Nanobody Variants Against a Bacterial Acylphosphatase, Residue by Residue

The target is an acylphosphatase from Gammaproteobacteria, and the binder is a nanobody; residues are numbered sequentially along each chain.

Target sequence: MRALRFAVFGRVQGVGFRAFTRRVALRHSLVGWARNCSDGSVDILLVGDRETIEKARADILRGPALSRVERSAALPTPTALPTSDFEVG

Starting nanobody sequence: QVQLVESGGGLVQPGGSLRLSCVASGFTLTFLLDNWFRQAPGKEREFVAGVFRTGSRTYYADSVKGRFTVSRDDAKNTVYLQMNSLKPEDTGVYYCKRLSEDIEEPLWGQGTQVTVSS

Structure prediction before any mutation:
Amino acid sequence: MRALRFAVFGRVQGVGFRAFTRRVALRHSLVGWARNCSDGSVDILLVGDRETIEKARADILRGPALSRVERSAALPTPTALPTSDFEVG
Amino acid sequence: QVQLVESGGGLVQPGGSLRLSCVASGFTLTFLLDNWFRQAPGKEREFVAGVFRTGSRTYYADSVKGRFTVSRDDAKNTVYLQMNSLKPEDTGVYYCKRLSEDIEEPLWGQGTQVTVSS
Repeated sequence: MRALRFAVFGRVQGVGFRAFTRRVALRHSLVGWARNCSDGSVDILLVGDRETIEKARADILRGPALSRVERSAALPTPTALPTSDFEVG
Repeated sequence: QVQLVESGGGLVQPGGSLRLSCVASGFTLTFLLDNWFRQAPGKEREFVAGVFRTGSRTYYADSVKGRFTVSRDDAKNTVYLQMNSLKPEDTGVYYCKRLSEDIEEPLWGQGTQVTVSS
């Protein structure tokens, strides 16, 4: 079990990005969250197998049609990890 | 409207077995992650087991590993929990929680009582 947390920047709020991230994560057998931040970024946590995390991140960074992902940055992972949900916040 | 209905609970002696079912009724939804939770009197609801649609990947709380098996039958839109070697500490109300591709909010059942007592 591994975790990866990162922020995504660009045109990523108000374009269906969090719902897209949820679908990608769950389809890759991952739990976690996708949360809008006040600076316009999306804070994403993926929890599951390392191999599936990397595949999901690649798909997430492509983004849905109305989005434009310009960059991403690693964030510290929390010590308490979700086990059963993918929160959209 | 979609409702989740658990069944299969009951009273059983220690060492016994029960099989819980959770059936979704109403609109046909695609469920990507199916979970079981339980709640003992005076305690918080705790995770028991989960199964993803993709790859049928399962995962379990440490307290039930090797004794419980979660599975799904997509044709019947049902998730199961096979509980073997039951202990008094397994007593509680068992709930299914299912995450759909189609609806962002998790769906919860009403719960089914499991009592393990001599």

Every structure described here was modelled, and every effect rests on how a structure prediction model judged the interface, not on a laboratory measurement, so whether any of these designs really binds is unknown.

The L33M + F52P + Y59F mutant was built from the starting design, which served as the first template. Toward the target, it was predicted to be a far weaker binder, and the template stayed as it was. In the template, Leu33 in CDR1 packed on target Leu26 and Ser84. In CDR2, Phe52 packed on target Ser29, Leu30 and Val31, while the Tyr59 side chain hydrogen-bonded to the backbone of target Thr83 and packed on it. The model gave no trustworthy placement for the mutant, so its new contacts cannot be read. Proline offers none of phenylalanine's aromatic surface, which may have contributed, but the three swaps were not separated.

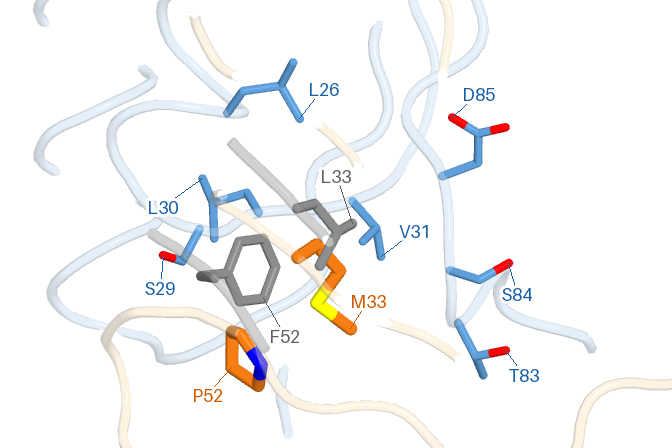
Close-up of L33M and F52P near target Leu26, Ser29, Leu30, Val31 and Ser84, with the old side chains in gray, the new ones in orange and the target's residues in blue. These views use one predicted model apiece and draw its polar contacts as dashes; the text goes by what most predictions agree on, which may be fewer bonds.

Next came F52Y + K97L + I103T. With these swaps, affinity for the target was predicted to drop sharply, and the template was kept. Lys97, in CDR3, had hydrogen-bonded to target Ser84 and formed a salt bridge with target Asp85. Ile103, also in CDR3, had used its backbone to hydrogen-bond to target Arg22. The mutant's pose was too uncertain to show what replaced these contacts. Leucine carries no charge and cannot form a salt bridge with Asp85, a likely cost, though the share of each swap was unknown.

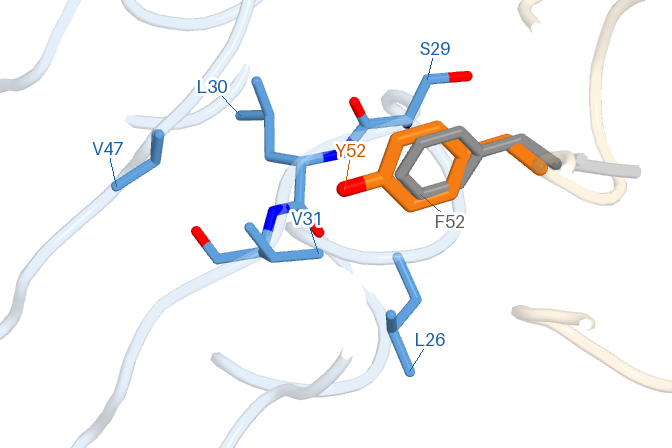
Close-up of F52Y, laid onto the earlier design's pose, near target Leu26, Ser29, Leu30, Val31 and Val47.

The following mutant carried R57S + I103T + P106S. Its predicted engagement of the target waned severely, so the template again went forward unchanged. Arg57 in CDR2 had formed a salt bridge with target Asp49, and Pro106 in CDR3 had made only marginal contact with target Asp85. Serine is uncharged, so R57S removed the means of making that salt bridge. Whether this mattered could not be told from a triple mutant whose docked position was unreliable.

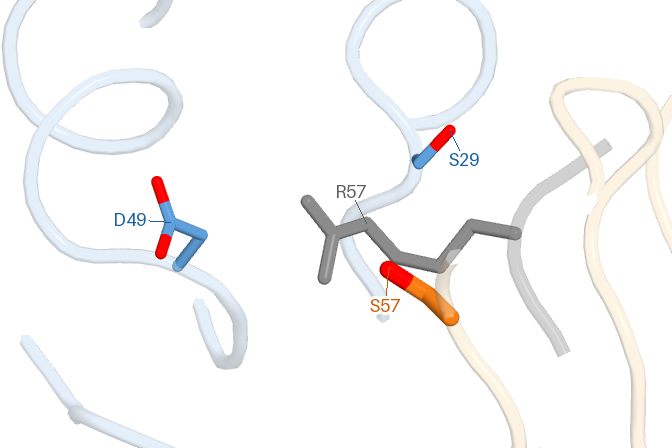
Close-up of R57S near target Ser29 and Asp49.

The Y59W mutant was built from the same template. Toward the target, it was predicted to be neither stronger nor weaker to any clear degree, and the template was retained. Trp59 still packed on target Thr83 but lost tyrosine's side-chain hydrogen bond to the Thr83 backbone. Thr54, a CDR2 neighbor, also lost its packing on target Arg27. Tryptophan is likewise a large aromatic residue, and the packing it preserved may have offset the lost hydrogen bond.

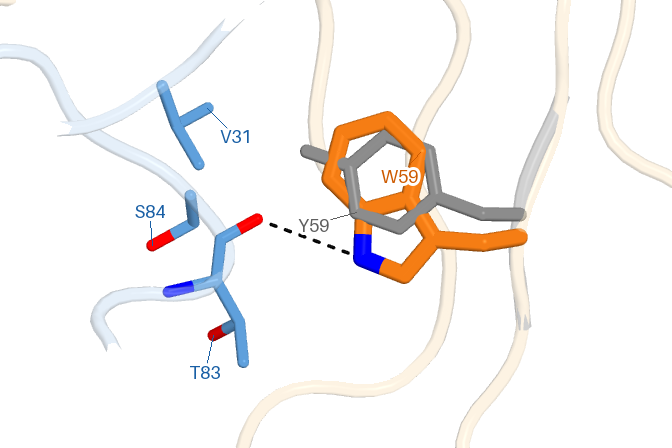
Close-up of Y59W near target Val31, Thr83 and Ser84.

R57S + Y59W + E105R came next. With these swaps, affinity was predicted to increase, and this mutant became the new template. The contacts do not readily explain the gain. Ser57 merely grazed target Ser29 in place of arginine's salt bridge with Asp49, and Trp59 had only slight contact with Thr83. Position 105, in CDR3, had no steady target contact before or after its change from negative to positive charge. Elsewhere, Glu104 gained packing on target Arg22. Since Y59W alone had made little difference in the earlier template, the benefit more likely came from R57S, E105R or the two together.

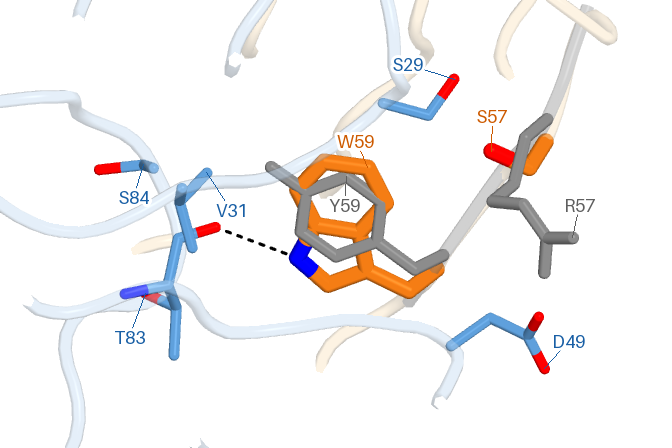
Close-up of R57S and Y59W near target Ser29, Val31, Asp49, Thr83 and Ser84.

From the new template, a mutant was made with the single swap L32V. Its predicted engagement of the target fell away steeply, and the template was kept. Leu32, in CDR1, had packed on target Leu26 and Arg27; Val32 kept only Leu26. Two neighboring contacts also disappeared, those of Leu33 with Leu26 and of Glu104 with Arg22, while Glu101 gained packing on Arg27. Valine is smaller than leucine, and the lost nonpolar surface probably left this part of the interface less well filled.

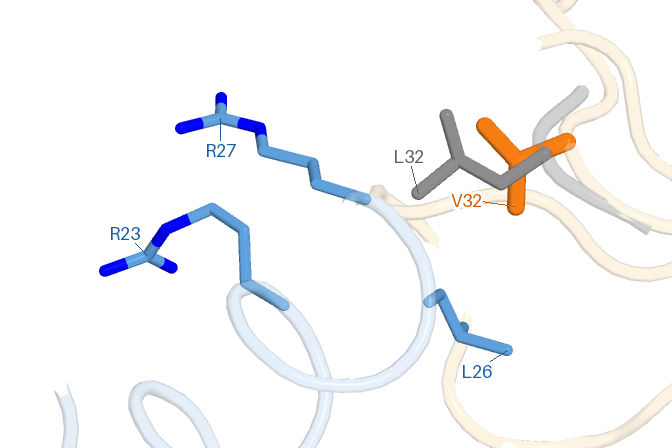
Close-up of L32V near target Arg23, Leu26 and Arg27.

The I103T mutant was built from the same template. Toward the target, it was predicted to be the weaker binder, and it was not carried forward. The backbone hydrogen bond from position 103 to target Arg22 survived, so losing that bond cannot be the reason. Trp59 even gained packing on target Val31 and Thr83, but Thr54 lost its packing on Arg27 and Glu104 its packing on Arg22. Threonine is more polar than isoleucine, which may have disturbed the CDR3 loop, although the contacts do not prove it. This swap had also been part of two earlier triple mutants with more severe predicted losses.

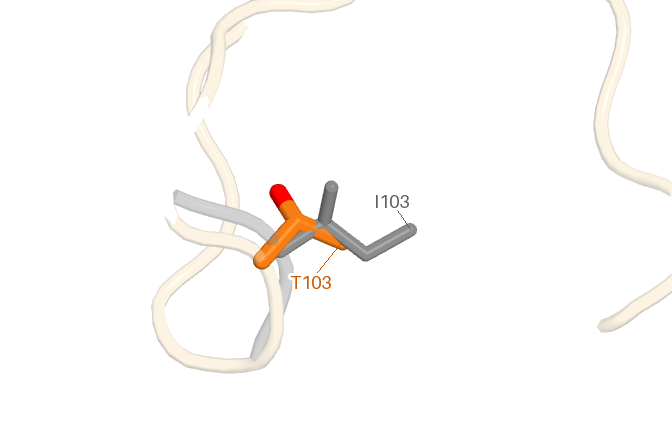
Close-up of I103T, with no target residue close enough to be drawn.

Then came L33V. With this swap, affinity was predicted to decrease greatly, and the template remained in place. Val33 still packed on target Leu26 but no longer on Ser84, and Glu104 lost its packing on Arg22. As at position 32, the shorter side chain probably covered too little surface. The two CDR1 leucines are neighbors, yet neither tolerated valine in the predictions.

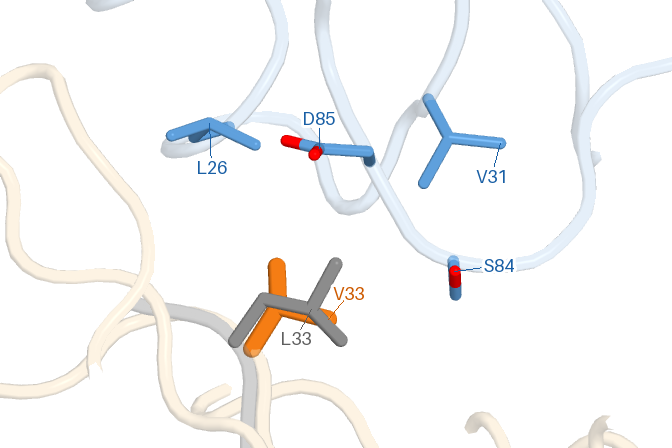
Close-up of L33V near target Leu26, Val31, Ser84 and Asp85.

In the T54I mutant, the swap fell in CDR2. Predicted engagement of the target persisted almost unchanged, and the template was kept. Thr54 had touched target Arg27 in two ways, through a side-chain hydrogen bond to its backbone and by packing, and its own backbone had hydrogen-bonded to target Ser29. Ile54 kept the packing and the backbone bond but lost the side-chain bond; Glu104 also lost its packing on Arg22. Isoleucine's larger nonpolar surface may have compensated for the missing hydroxyl.

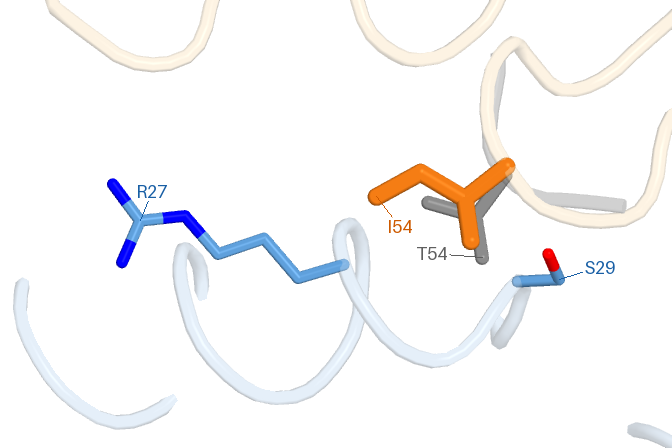
Close-up of T54I near target Arg27 and Ser29.

The F52R mutant was built from the unchanged template. Toward the target, it was predicted to be a far weaker binder, and it was set aside. Phe52 had packed on the target loop formed by Ser29, Leu30 and Val31, whereas the arginine mutant had no pose firm enough to interpret. Arginine is long but charged, a poor match for the nonpolar Leu30 and Val31. Here the swap stood alone, so the loss can be assigned to position 52.

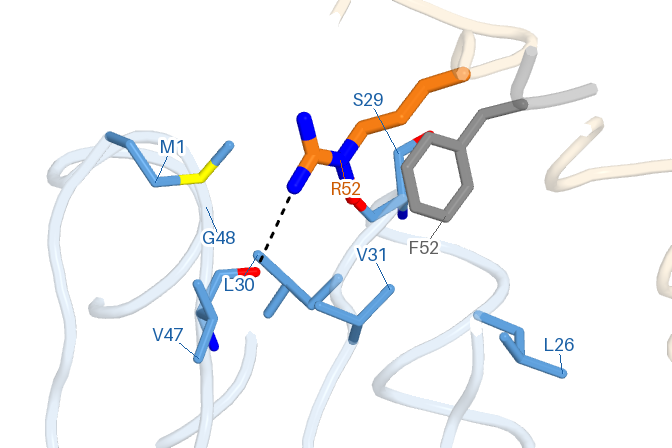
Close-up of F52R near target Leu26, Ser29, Leu30, Val31 and Val47.

L33F + F52L + S100P followed. With these swaps, affinity was predicted to fall a long way, and the template stood. Ser100, in CDR3, had made a backbone hydrogen bond to target Arg22. Proline restricts the backbone, which could have upset that contact, but the model's placement was too doubtful to confirm it. Nor can the blame be divided among a larger residue at 33, a smaller one at 52 and the proline.

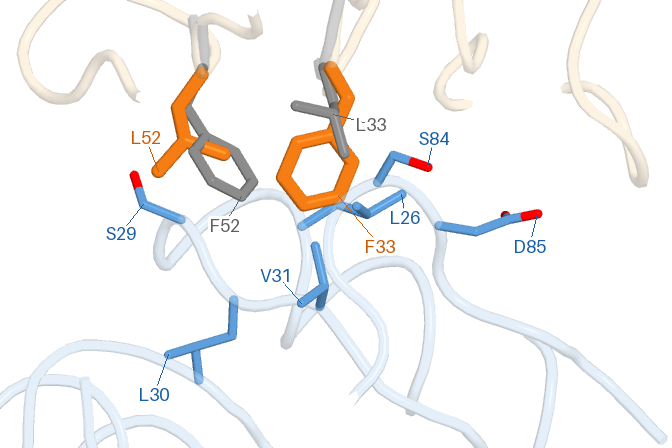
Close-up of L33F and F52L, laid onto the earlier design's pose, near target Leu26, Ser29, Leu30, Val31 and Ser84.

The next mutant had F52Y as its only swap. Its predicted engagement of the target dropped off drastically, and the template was not replaced. Tyrosine keeps the aromatic ring and adds a hydroxyl group, so the added polarity was probably unwelcome beside Leu30 and Val31. The mutant's pose remained unresolved. This result suggests that F52Y could have accounted for much of the loss in the earlier triple mutant, although the template had since changed.

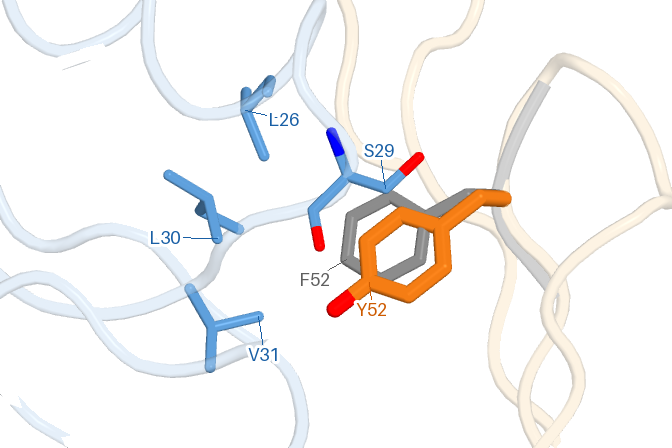
Close-up of F52Y, laid onto the earlier design's pose, near target Leu26, Ser29, Leu30 and Val31.

The T54K + L99P + E104K mutant was built from the template. Toward the target, it was predicted to be much the weaker binder, and the template was retained. Leu99, in CDR3, had packed on target Leu26 and Asp85, and Glu104 on target Arg22. No dependable pose showed what became of them. E104K put a positive charge where a negative one had faced arginine, so repulsion is a plausible contributor. The three swaps were never separated.

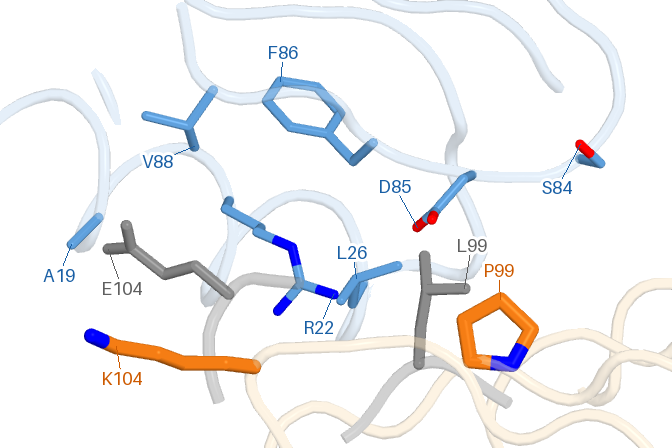
Close-up of L99P and E104K near target Arg22, Leu26, Asp85, Phe86 and Val88.

Then came F52V. With this swap, affinity was predicted to decline by a large margin, and the template was kept. Valine is nonpolar, as phenylalanine is, but much smaller and not aromatic. It probably could not cover the Ser29 to Val31 loop as Phe52 had, though the uncertain pose left this as an inference.

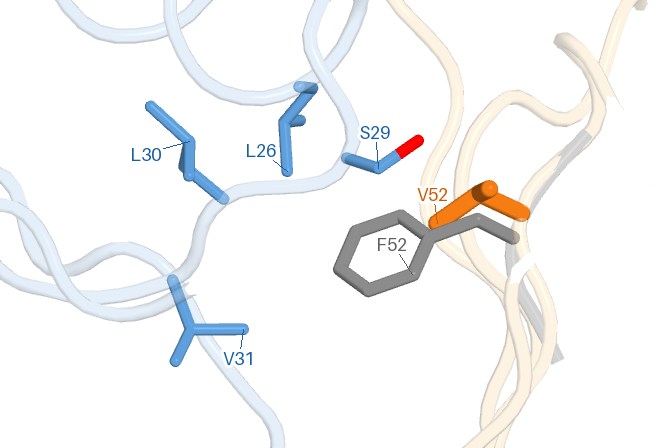
Close-up of F52V near target Leu26, Ser29, Leu30 and Val31.

In the L99I mutant, one nonpolar CDR3 residue replaced another. Predicted engagement of the target held roughly steady, and the template was unchanged. Ile99 packed on target Leu26 and Asp85, just as Leu99 had. The two side chains are equal in size and similarly nonpolar, which fits the small effect.

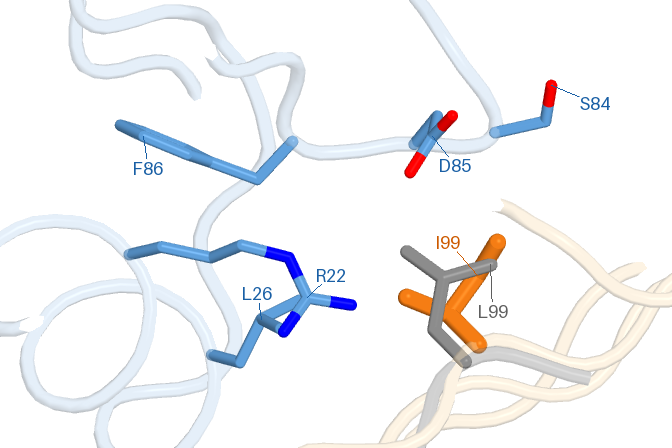
Close-up of L99I near target Arg22, Leu26, Ser84, Asp85 and Phe86.

The N35L + F52I + P106R mutant was built from the same template. Toward the target, it was predicted to be a far weaker binder, and it was not adopted. Asn35, in CDR1, had packed on target Ser84 and hydrogen-bonded through its side chain to the Ser84 backbone. Leucine's side chain cannot form hydrogen bonds, so that link would have been lost. F52I also removed an aromatic ring, and with no credible pose the damage could not be apportioned.

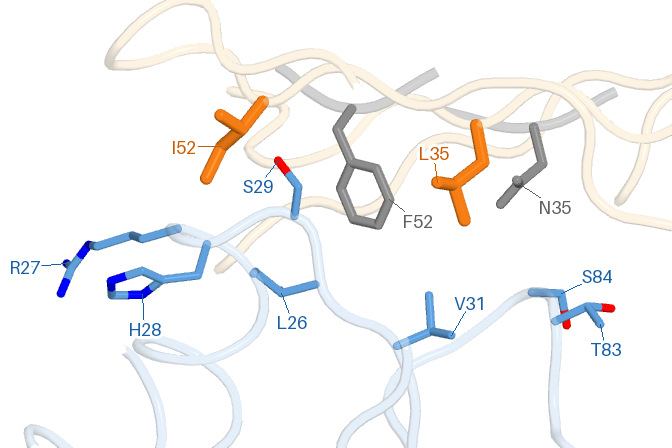
Close-up of N35L and F52I near target Leu26, Ser29, Val31, Thr83 and Ser84.

W59Y came next. With this swap, affinity was predicted to increase, and the mutant became the template. Trp59 had scarcely met target Thr83; Tyr59 packed on it and hydrogen-bonded through its side chain to the Thr83 backbone. Tyrosine combines an aromatic ring with a polar hydroxyl, and regaining both contacts probably helped.

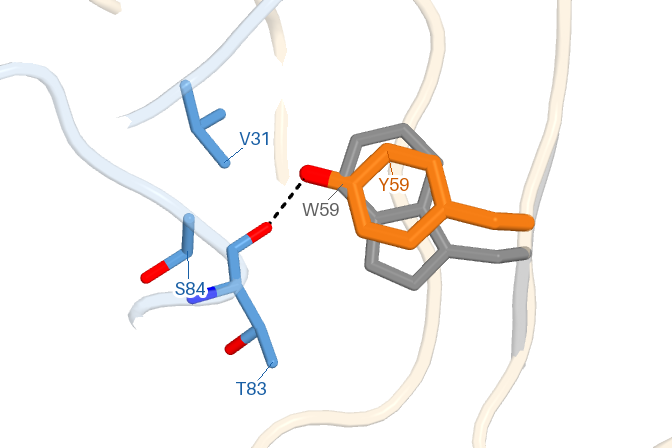
Close-up of W59Y near target Val31, Thr83 and Ser84.

The best design overall was this last mutant, which differs from the starting nanobody only by R57S + E105R. It was predicted to bind far more strongly than the start, with moderate confidence in its interface.

Final nanobody sequence: QVQLVESGGGLVQPGGSLRLSCVASGFTLTFLLDNWFRQAPGKEREFVAGVFRTGSSTYYADSVKGRFTVSRDDAKNTVYLQMNSLKPEDTGVYYCKRLSEDIERPLWGQGTQVTVSS

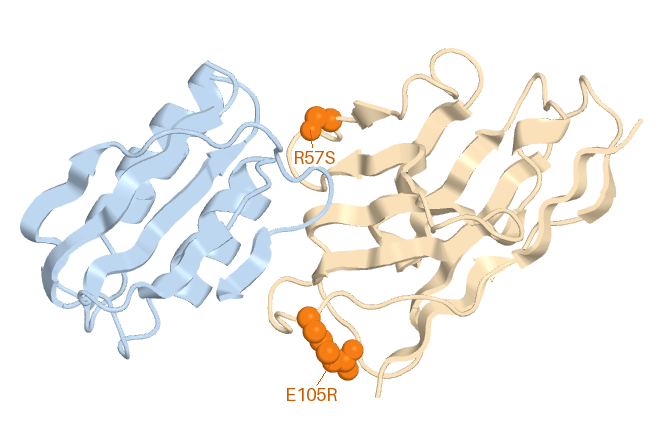
The whole final complex, with the target in pale blue, the nanobody in pale orange and the side chains that differ from the start as orange spheres.

For this target, the predictions favor a nonpolar center with polar contacts around it. Phe52 is the clearest requirement: tyrosine, arginine and valine each failed alone in the predictions, so the loop from Ser29 to Val31 appears to want a large aromatic side chain without added polarity or charge. Leu32 and Leu33 should stay leucine rather than shrink to valine; methionine and phenylalanine at 33 were seen only in combinations. Position 99 accepts leucine or isoleucine against Leu26 and Asp85, and position 54 accepts threonine or isoleucine.

Tyrosine is favored at position 59 beside Thr83, although tryptophan cost little in the original template. Isoleucine is preferred to threonine at 103. Asn35 and Lys97, which contact Ser84, and in the case of Lys97 also Asp85, are sensible to keep, but their replacements were never isolated. The same doubt applies to avoiding proline at 52, 99 and 100, and lysine at 104 near the target's arginines. Finally, R57S and E105R are favored as a pair; which one matters more, and why, remains open.